A proline set in a helical stretch marked the binding site on the DUF218 domain-containing protein from Pseudomonadota. Before it in the chain lay basic side chains, a threonine and a run of alanines, and after it came a tyrosine and a largely nonpolar surface.

Target sequence: MSDIPPSRRLIVVFGAAVRPDGNPSPTLARRIAFAAAAAARYTEAELFCSGAKGDHGPSEASVMAGLLSETVDPSRIHLDEKSVDTLQSVIAATRFARAGRYAQCMICTDGYHQPRIRMLFAMLGMPATAIHVPHGGSRRYQIKMRTREAAAIPYDLVAGVGAILRRRRH

Starting minibinder: SELDGMNALEKFVYLLRAYLYGMIEVEVNSSDDDDDEEKKELIKELKKIVDEELDKFYDFLDKDNGDFFDKLEYYLENN

Computed backbone of the complex, before any changes:
């Protein structure tokens, strides 16, 4: 039996809109399902659910955690209810992963979202792997999401570099 | 031209917007599945998305972090 403790792994899950009635949007529901499947596949991994309150109801993180806890032990689930955009979520996730000495971050989100997320993780010095998930939504939906991702890159690139520069100042 | 009155940040955002608008038009118009009106409405929606994100980018650099490039230049010169 090895004396070295097992490496900790973190499944990072990103929020999406909550409907006015407090139920997840179709995008959020898919991400919850992806996360549940990932938690079942990687039984030793913990989950980090990130997303603040939008216009409606509880935070995206709390909706994810509530539904995930139906099949995932709540002790495996950690929340970030403060992050309002992708950059903030990645900063929170990398900070959490470092504090907990997680050896691996695995990104569990829609495929269109992966390139920008992984860029941000790499910029913050924590390269992450993608968890393969099924494509979801219509062609129109996919084009919309790919467009938003592409248009968000300049902001996230500059703001991400800014976050790095602030961390290096003492 | 429209560029003559712009500072460097405004020029960069203007050109990036034009590029993204062009990519949207090519992608949407290459589809055989939608009629012309559906394509026009989708293009309008996608351009609005681009505008929203580029406005955030512009505001970040112009209003909130005006010294960003000075700080980046200093870091690169000393590392």
């Amino acid at each position: 039996m090895s004396d070295i403790p097992p490496s900790r792994r973190l499944i990072v899950v990103f929020g999406a809109a909550v409907r006015p009635d407090g139920n997840p949007s179709p995008t959020l529901a898919r991400r919850i399902a992806f996360a549940a499947a990932a938690a079942a596949r990687y039984t030793e991994a913990e989950l980090f659910c990130s997303g603040a309150k939008g216009d409606h109801g509880p935070s995206e993180a709390s909706v994810m955690a509530g539904l995930l806890s139906e099949t995932v032990d709540p002790s495996r689930i950690h929340l970030d209810e403060k992050s309002v955009d992708t950059l903030q979520s990645v900063i929170a996730a990398t900070r959490f992963a470092r504090a907990g000495r997680y050896a691996q971050c695995m990104i569990c989100t829609d495929g269109y979202h992966q390139p920008r997320i992984r860029m941000l993780f790499a910029m913050l010095g924590m390269p992450a792997t993608a968890i393969h998930v099924p494509h979801g939504g219509s062609r129109r939906y996919q084009i919309k999401m790919r467009t938003r991702e592409a248009a968000a890159i300049p902001y996230d690139l500059v703001a991400g570099v800014g976050a790095i520069l602030r961390r290096r100042r003492h | 031209s429209e560029l003559d009155g712009m500072n460097a940040l405004e020029k960069f955002v203007y050109l990036l917007r034009a590029y993204l608008y062009g990519m949207i038009e090519v992608e949407v118009n290459s589809s055989d599945d939608d009629d012309d009106e559906e394509k026009k409405e989708l293009i309008k929606e996608l351009k609005k998305i681009v505008d929203e994100e580029l406005d955030k980018f512009y505001d970040f650099l112009d209003k909130d972090n005006g010294d960003f490039f000075d700080k980046l230049e200093y870091y690169l010169e000393n590392n």

All structures and effects described here were computed rather than measured, and real binding may differ.

In the 79-residue binder, the first helix placed Leu16, Leu20 and Ile24 against target Pro154, Ala151 and Thr147, respectively. The second ran along the site, offering glutamates and aliphatic side chains to the basic end and phenylalanines to the nonpolar end. Each trial mutated the best design so far, called the template, and was compared with it.

## Trial 1: L42Y

Per the model, L42Y probably lowered affinity for the target. Binder Leu42 had rested against target Arg140, whose long side chain offers nonpolar surface as well as charge. A tyrosine ring may have been too bulky there, but the variant could not be placed reliably on the target.

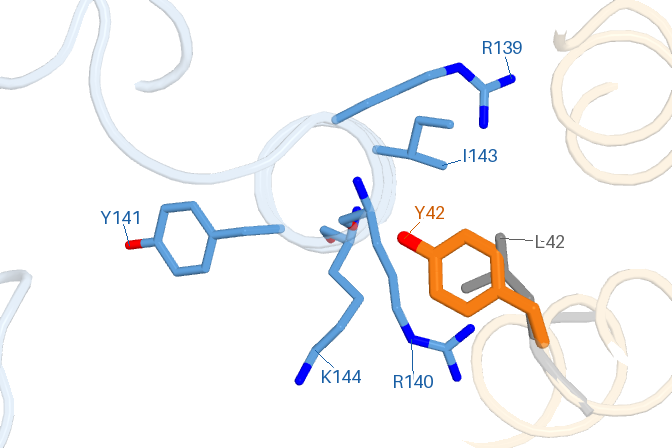
L42Y laid onto the template's pose, with the old side chain gray, the new one orange, and target residues including Arg140, Ile143 and Lys144 blue. Each close-up shows one of several predicted models, with close polar atoms joined by dashes; the text counts only contacts that most of the models share.

## Trial 2: E27N+E52L

Given E27N+E52L, the variant was expected to fall short of the template in binding. Binder Glu27 and Glu52 had formed salt bridges with target Arg146 and Arg148, respectively. Neutral replacements could not keep those pairings, although without a dependable structure neither mutation could be singled out.

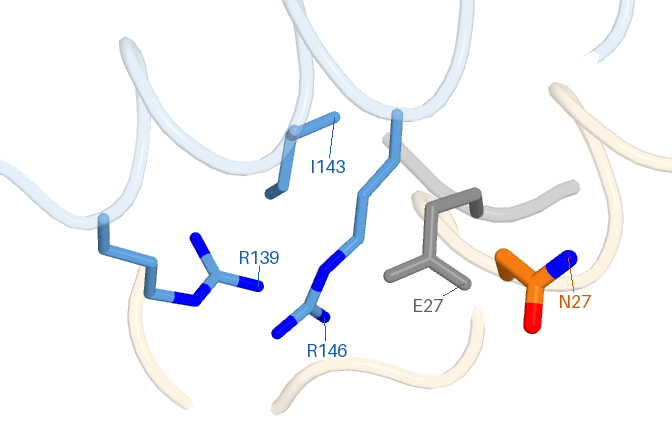
E27N beside target Arg139, Ile143 and Arg146.

## Trial 3: L42S+Y75H

The L42S+Y75H variant showed reduced binding in the prediction. Binder Leu42 and Tyr75 had met target Arg140 and Leu165 at opposite ends of the interface. Smaller, more polar side chains may have weakened packing at either end, but their positions remained uncertain.

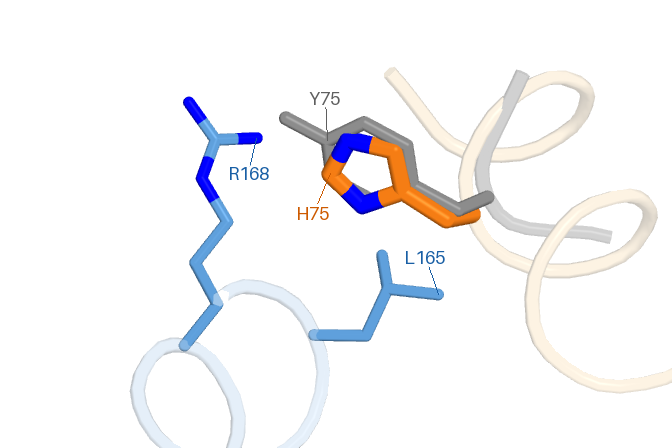
Y75H near target Leu165 and Arg168.

## Trial 4: L42V+E53Q

In mutant L42V+E53Q, predicted binding was greatly diminished. Binder Glu53 had lain against target Arg148, Ala151 and Ala152 while pairing with the arginine's charge. Glutamine kept the shape without the charge, and valine shortened the reach toward target Arg140. Either loss could have mattered, and no clear binding arrangement emerged.

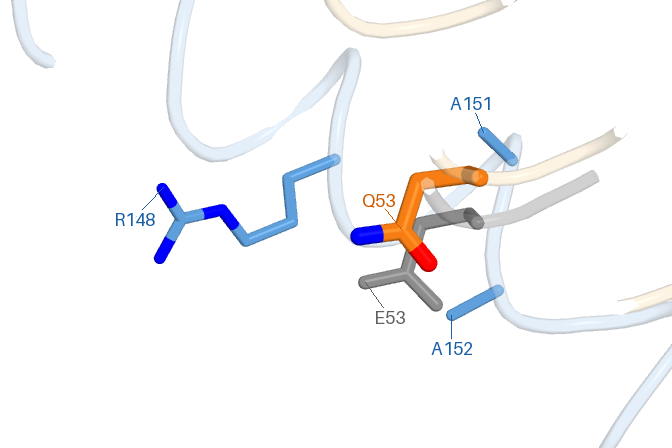
E53Q with target Arg148, Ala151 and Ala152.

## Trial 5: I49D+L72Y

As modelled, I49D+L72Y likely disfavored complex formation. Binder Ile49 had nestled among target Lys144, Thr147 and Arg148, while Leu72 touched target Leu165. The variant's placement was unresolved, but aspartate plausibly removed useful nonpolar surface, and tyrosine may have fitted less well than leucine.

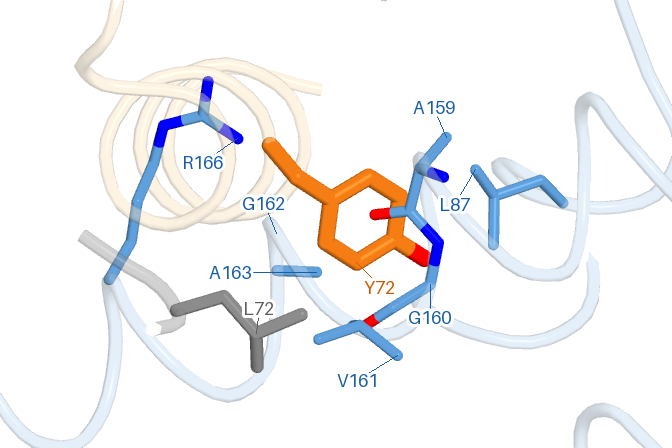
L72Y laid onto the template's pose, near target Val161, Gly162 and Arg166.

## Trial 6: L54I+K71G

According to the model, L54I+K71G probably reduced affinity. Binder Leu54 and Lys71 had only grazed target Ala151 and Leu165, and the variant gave no trustworthy complex, so contacts did not explain the result. Glycine and beta-branched isoleucine might have made the second helix less stable.

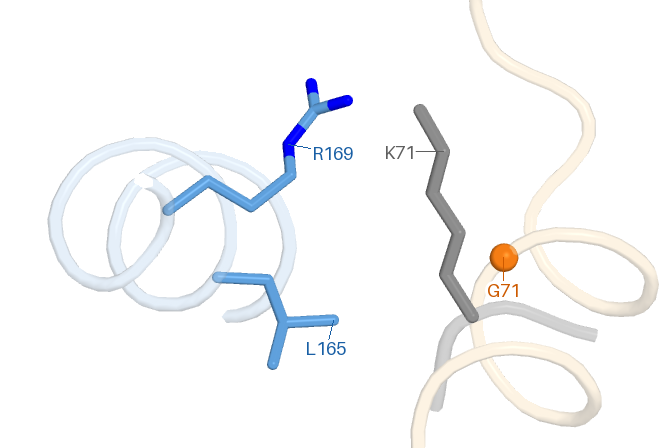
K71G laid onto the template's pose, near target Leu165 and Arg169.

## Trial 7: E27L+E53I

With E27L+E53I, the variant was expected to fall far short of the template in binding. Both binder glutamates had been salt-bridged, to target Arg146 and Arg148, and their nonpolar replacements could not be located with confidence. As in trial 4, a large decline accompanied the loss of Glu53, which suggested, without isolating it, that this charge mattered.

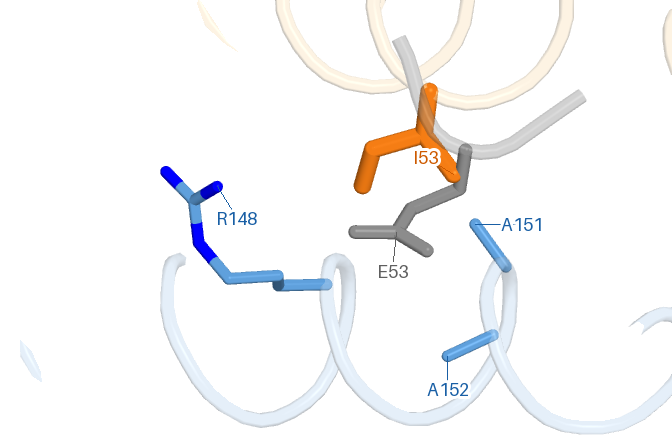
E53I beside target Arg148, Ala151 and Ala152.

## Trial 8: L46N

The L46N variant showed improved predicted binding. Binder Leu46 had contacted target Ile143, Lys144 and Thr147. Asparagine stayed against Lys144 and Thr147 and added a hydrogen bond to the threonine, apparently suiting this polar spot better. Elsewhere, binder Glu27 gained contact with target Ile143, while binder Glu45 lost its salt bridge to Lys144. This variant became the template.

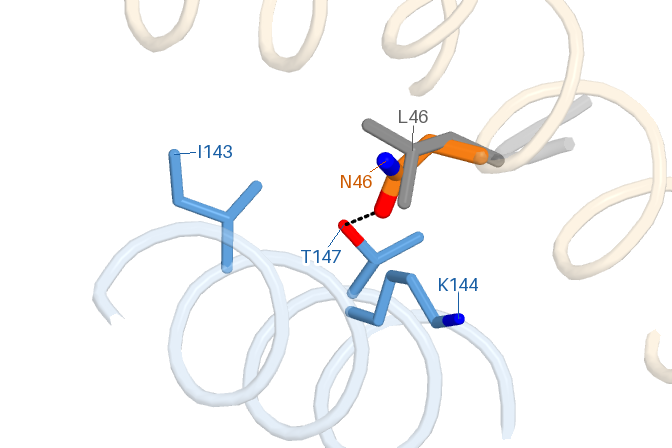
L46N among target Ile143, Lys144 and Thr147.

## Trial 9: I49D

In mutant I49D, computed binding was sharply diminished, and no reliable complex was obtained. Tested alone, the mutation was informative: an acid might seem a natural partner for target Lys144 and Arg148, yet binder Ile49 had packed against both and against Thr147. The position probably needed to cover their hydrocarbon portions, which a short, charged aspartate would do poorly.

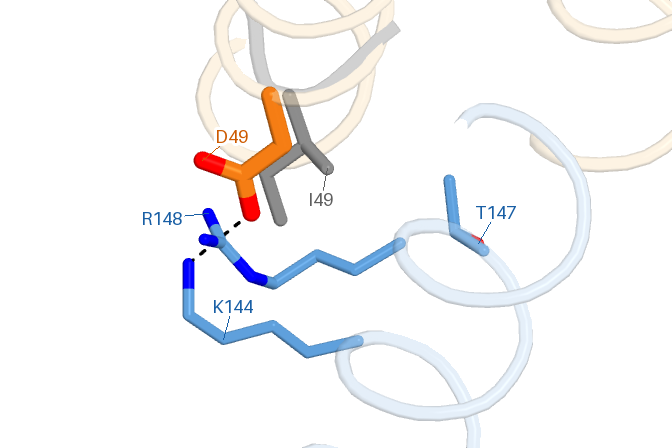
I49D with target Lys144, Thr147 and Arg148.

## Trial 10: E38K

In the prediction, E38K likely disfavored complex formation. The template's Glu38 had formed a salt bridge with target Arg140. Lysine found no lasting partner, and the binder sat differently on the target, consistent with an attraction having been replaced by repulsion.

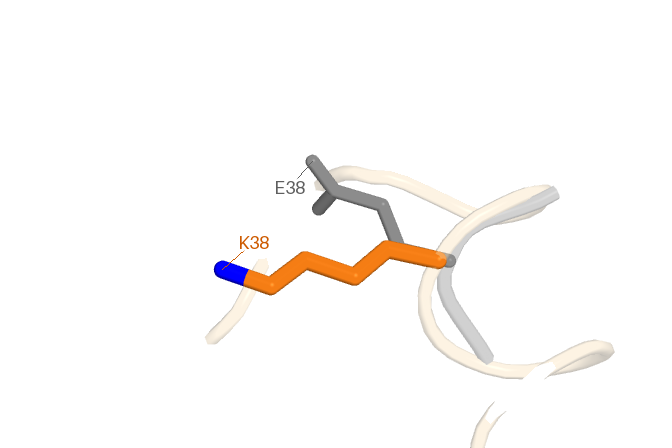
E38K with the template laid onto the new pose and no target residue close enough to be drawn.

## Trial 11: E27V+N65Y

Per the model, E27V+N65Y probably boosted affinity. Binder Glu27 had paired with target Arg146, touched Ile143 and made a backbone hydrogen bond to Arg139, whereas valine merely brushed Arg139. Binder Asn65 had lacked a steady partner, but tyrosine reached target Val158.

This new nonpolar contact may have outweighed the losses, which included binder Lys56 leaving target Tyr155 and binder Phe68 leaving Val158 and Val161. Neither mutation was tested alone, and both entered the template.

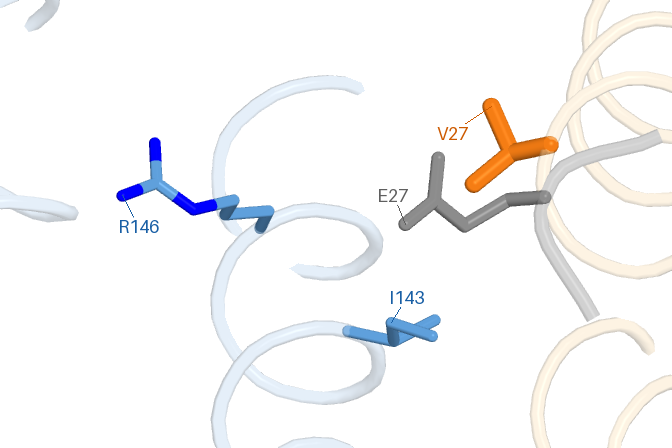
E27V near target Ile143 and Arg146.

## Trial 12: N46L+F57L

Given N46L+F57L, binding was expected to fall well below that of the template. Restoring leucine at binder position 46 removed the group that hydrogen-bonded to target Thr147, while F57L removed a ring from target Pro154, Tyr155 and Val158. The new geometry was uncertain. Trial 8 suggested a cost for the reversion, but the share due to F57L remained unknown.

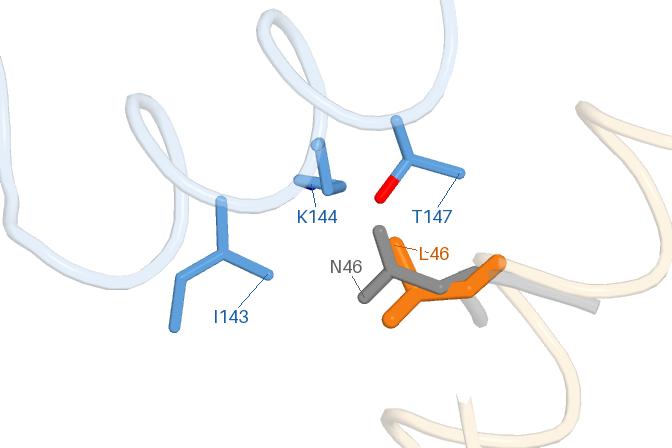
N46L beside target Ile143, Lys144 and Thr147.

## Trial 13: L16I+I24V

The L16I+I24V variant showed stronger modelled binding. Binder Ile16 kept leucine's contact with target Pro154, the shorter Val24 largely withdrew from target Thr147, and binder Leu20 gained contact with target Ala150. The pair may have let the first helix settle more snugly, and both mutations were carried forward.

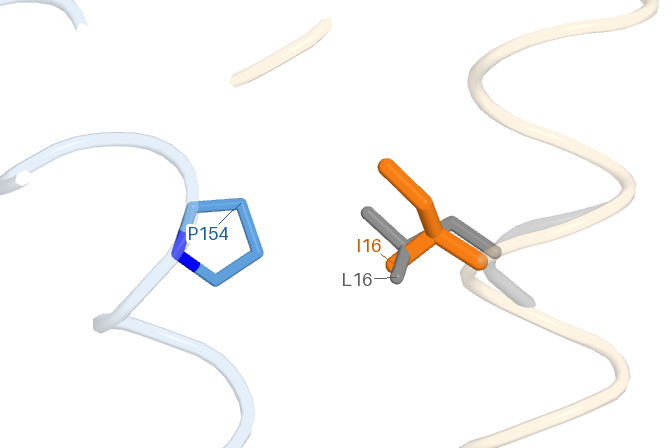
L16I against target Pro154.

## Trial 14: D33P+I49M

For mutant D33P+I49M, predicted binding was much weaker. Binder Met49 still met target Lys144 and Arg148 but no longer Thr147, and binder Glu52 lost its salt bridge to Arg148, although binder Met23 reached target Ala150. Flexible methionine may have filled the space less well than branched isoleucine. Position 33 had no steady target contact before or after, but proline could have strained that binder loop.

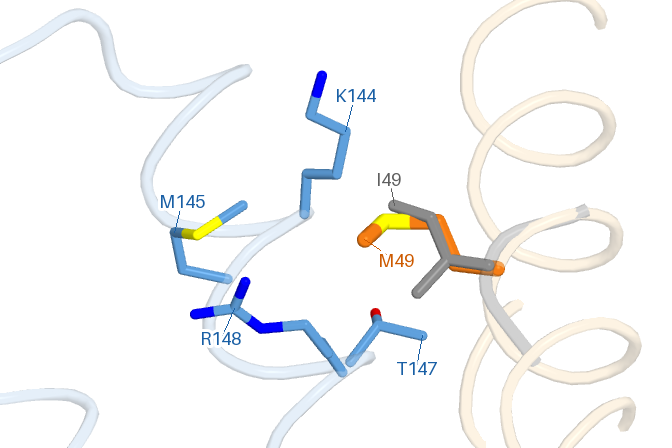
I49M among target Lys144, Met145, Thr147 and Arg148.

## Trial 15: E41A+F57W

As computed, E41A+F57W likely disfavored complex formation strongly. Binder Trp57 stayed on target Pro154 and Tyr155 and hydrogen-bonded to the backbone of Ala151, but gave up Val158. Binder Phe60 also left Val158 and Ala159, and the bridge from Glu52 to target Arg148 disappeared.

The larger ring may have displaced its neighbors, at a cost that new contacts from binder Phe12, Glu45 and Leu61 did not repay. E41A removed only a glancing contact with target Arg140, but could also have contributed.

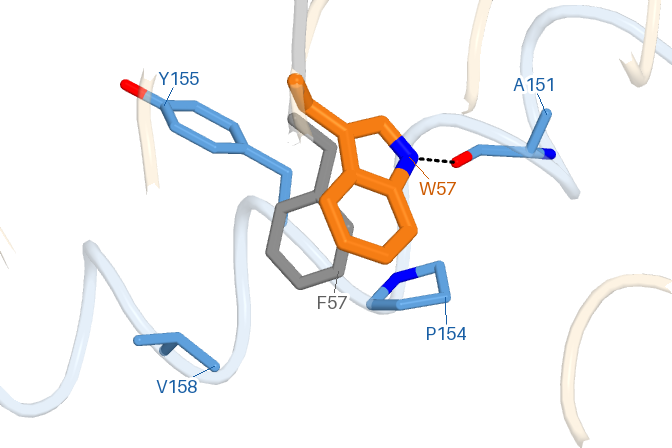
F57W with target Ala151, Pro154, Tyr155 and Val158.

## Trial 16: V24S+F57I

Per the model, V24S+F57I probably lowered affinity by a wide margin. Binder Val24 had scarcely reached target Thr147, whereas Phe57 had covered Pro154, Tyr155 and Val158. Loss of the ring was therefore the likelier cause, though there was no dependable structure to support this and serine might have weakened the first helix.

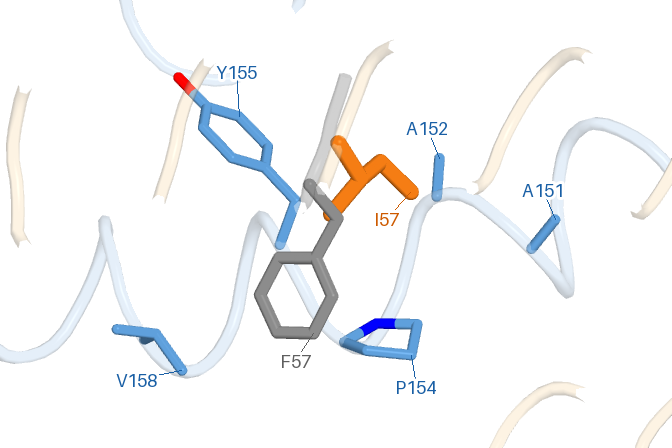
F57I near target Pro154, Tyr155 and Val158.

## Trial 17: L20E

Given L20E, the variant was expected to bind less well than the template. Binder Glu20 lay against target Ala150 and Ala151, just as leucine had. The difference was presumably chemical: alanine methyl groups offer a carboxylate nothing in exchange for the water it sheds.

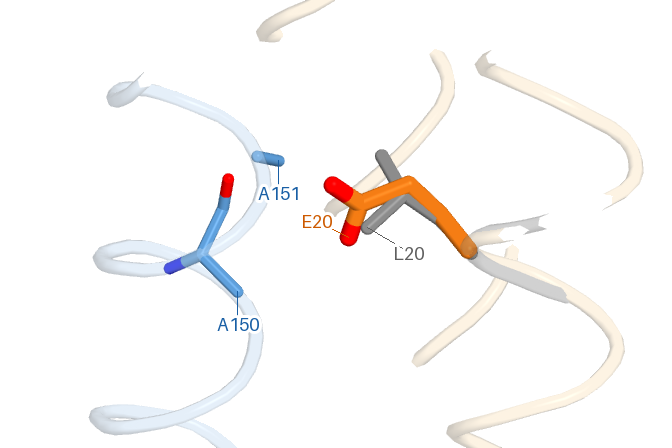
L20E against target Ala150 and Ala151.

## The best design and the target's preferences

The best design was the variant from trial 13, which carried L16I+I24V+E27V+N65Y together with L46N and was predicted to bind far better than the start.

Final sequence: SELDGMNALEKFVYLIRAYLYGMVEVVVNSSDDDDDEEKKELIKENKKIVDEELDKFYDFLDKDYGDFFDKLEYYLENN

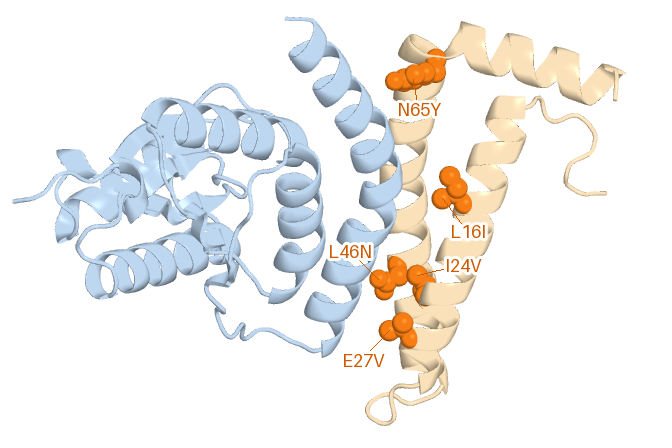
The whole final complex, with the target pale blue, the binder pale orange and side chains that differ from the start as orange spheres.

At the nonpolar end of the site, the predictions favored aromatic binder residues: Phe57 over target Pro154, Tyr155 and Val158, Phe60 over Tyr155, Val158 and Ala159, and Tyr65 on Val158. On the first helix they favored aliphatic ones, with Ile16 on target Pro154, Leu20 on Ala150 and Ala151, and Val27, in the final structure, on Ile143.

At the basic end they favored a mixture. Binder Leu42 packed against target Arg140, and Ile49 against Lys144, Thr147 and Arg148, while the small amide of Asn46 hydrogen-bonded to Thr147. Around them, binder Glu45 paired with target Arg140, and Glu52 and Glu53 with Arg148.

The clearest things to avoid, each predicted from a single mutation, were an acid at binder position 20 or 49, lysine at 38 and tyrosine at 42. Every variant that replaced Glu53 or Phe57 also fared far worse, so the predictions favored keeping both, although those replacements always came with a second mutation.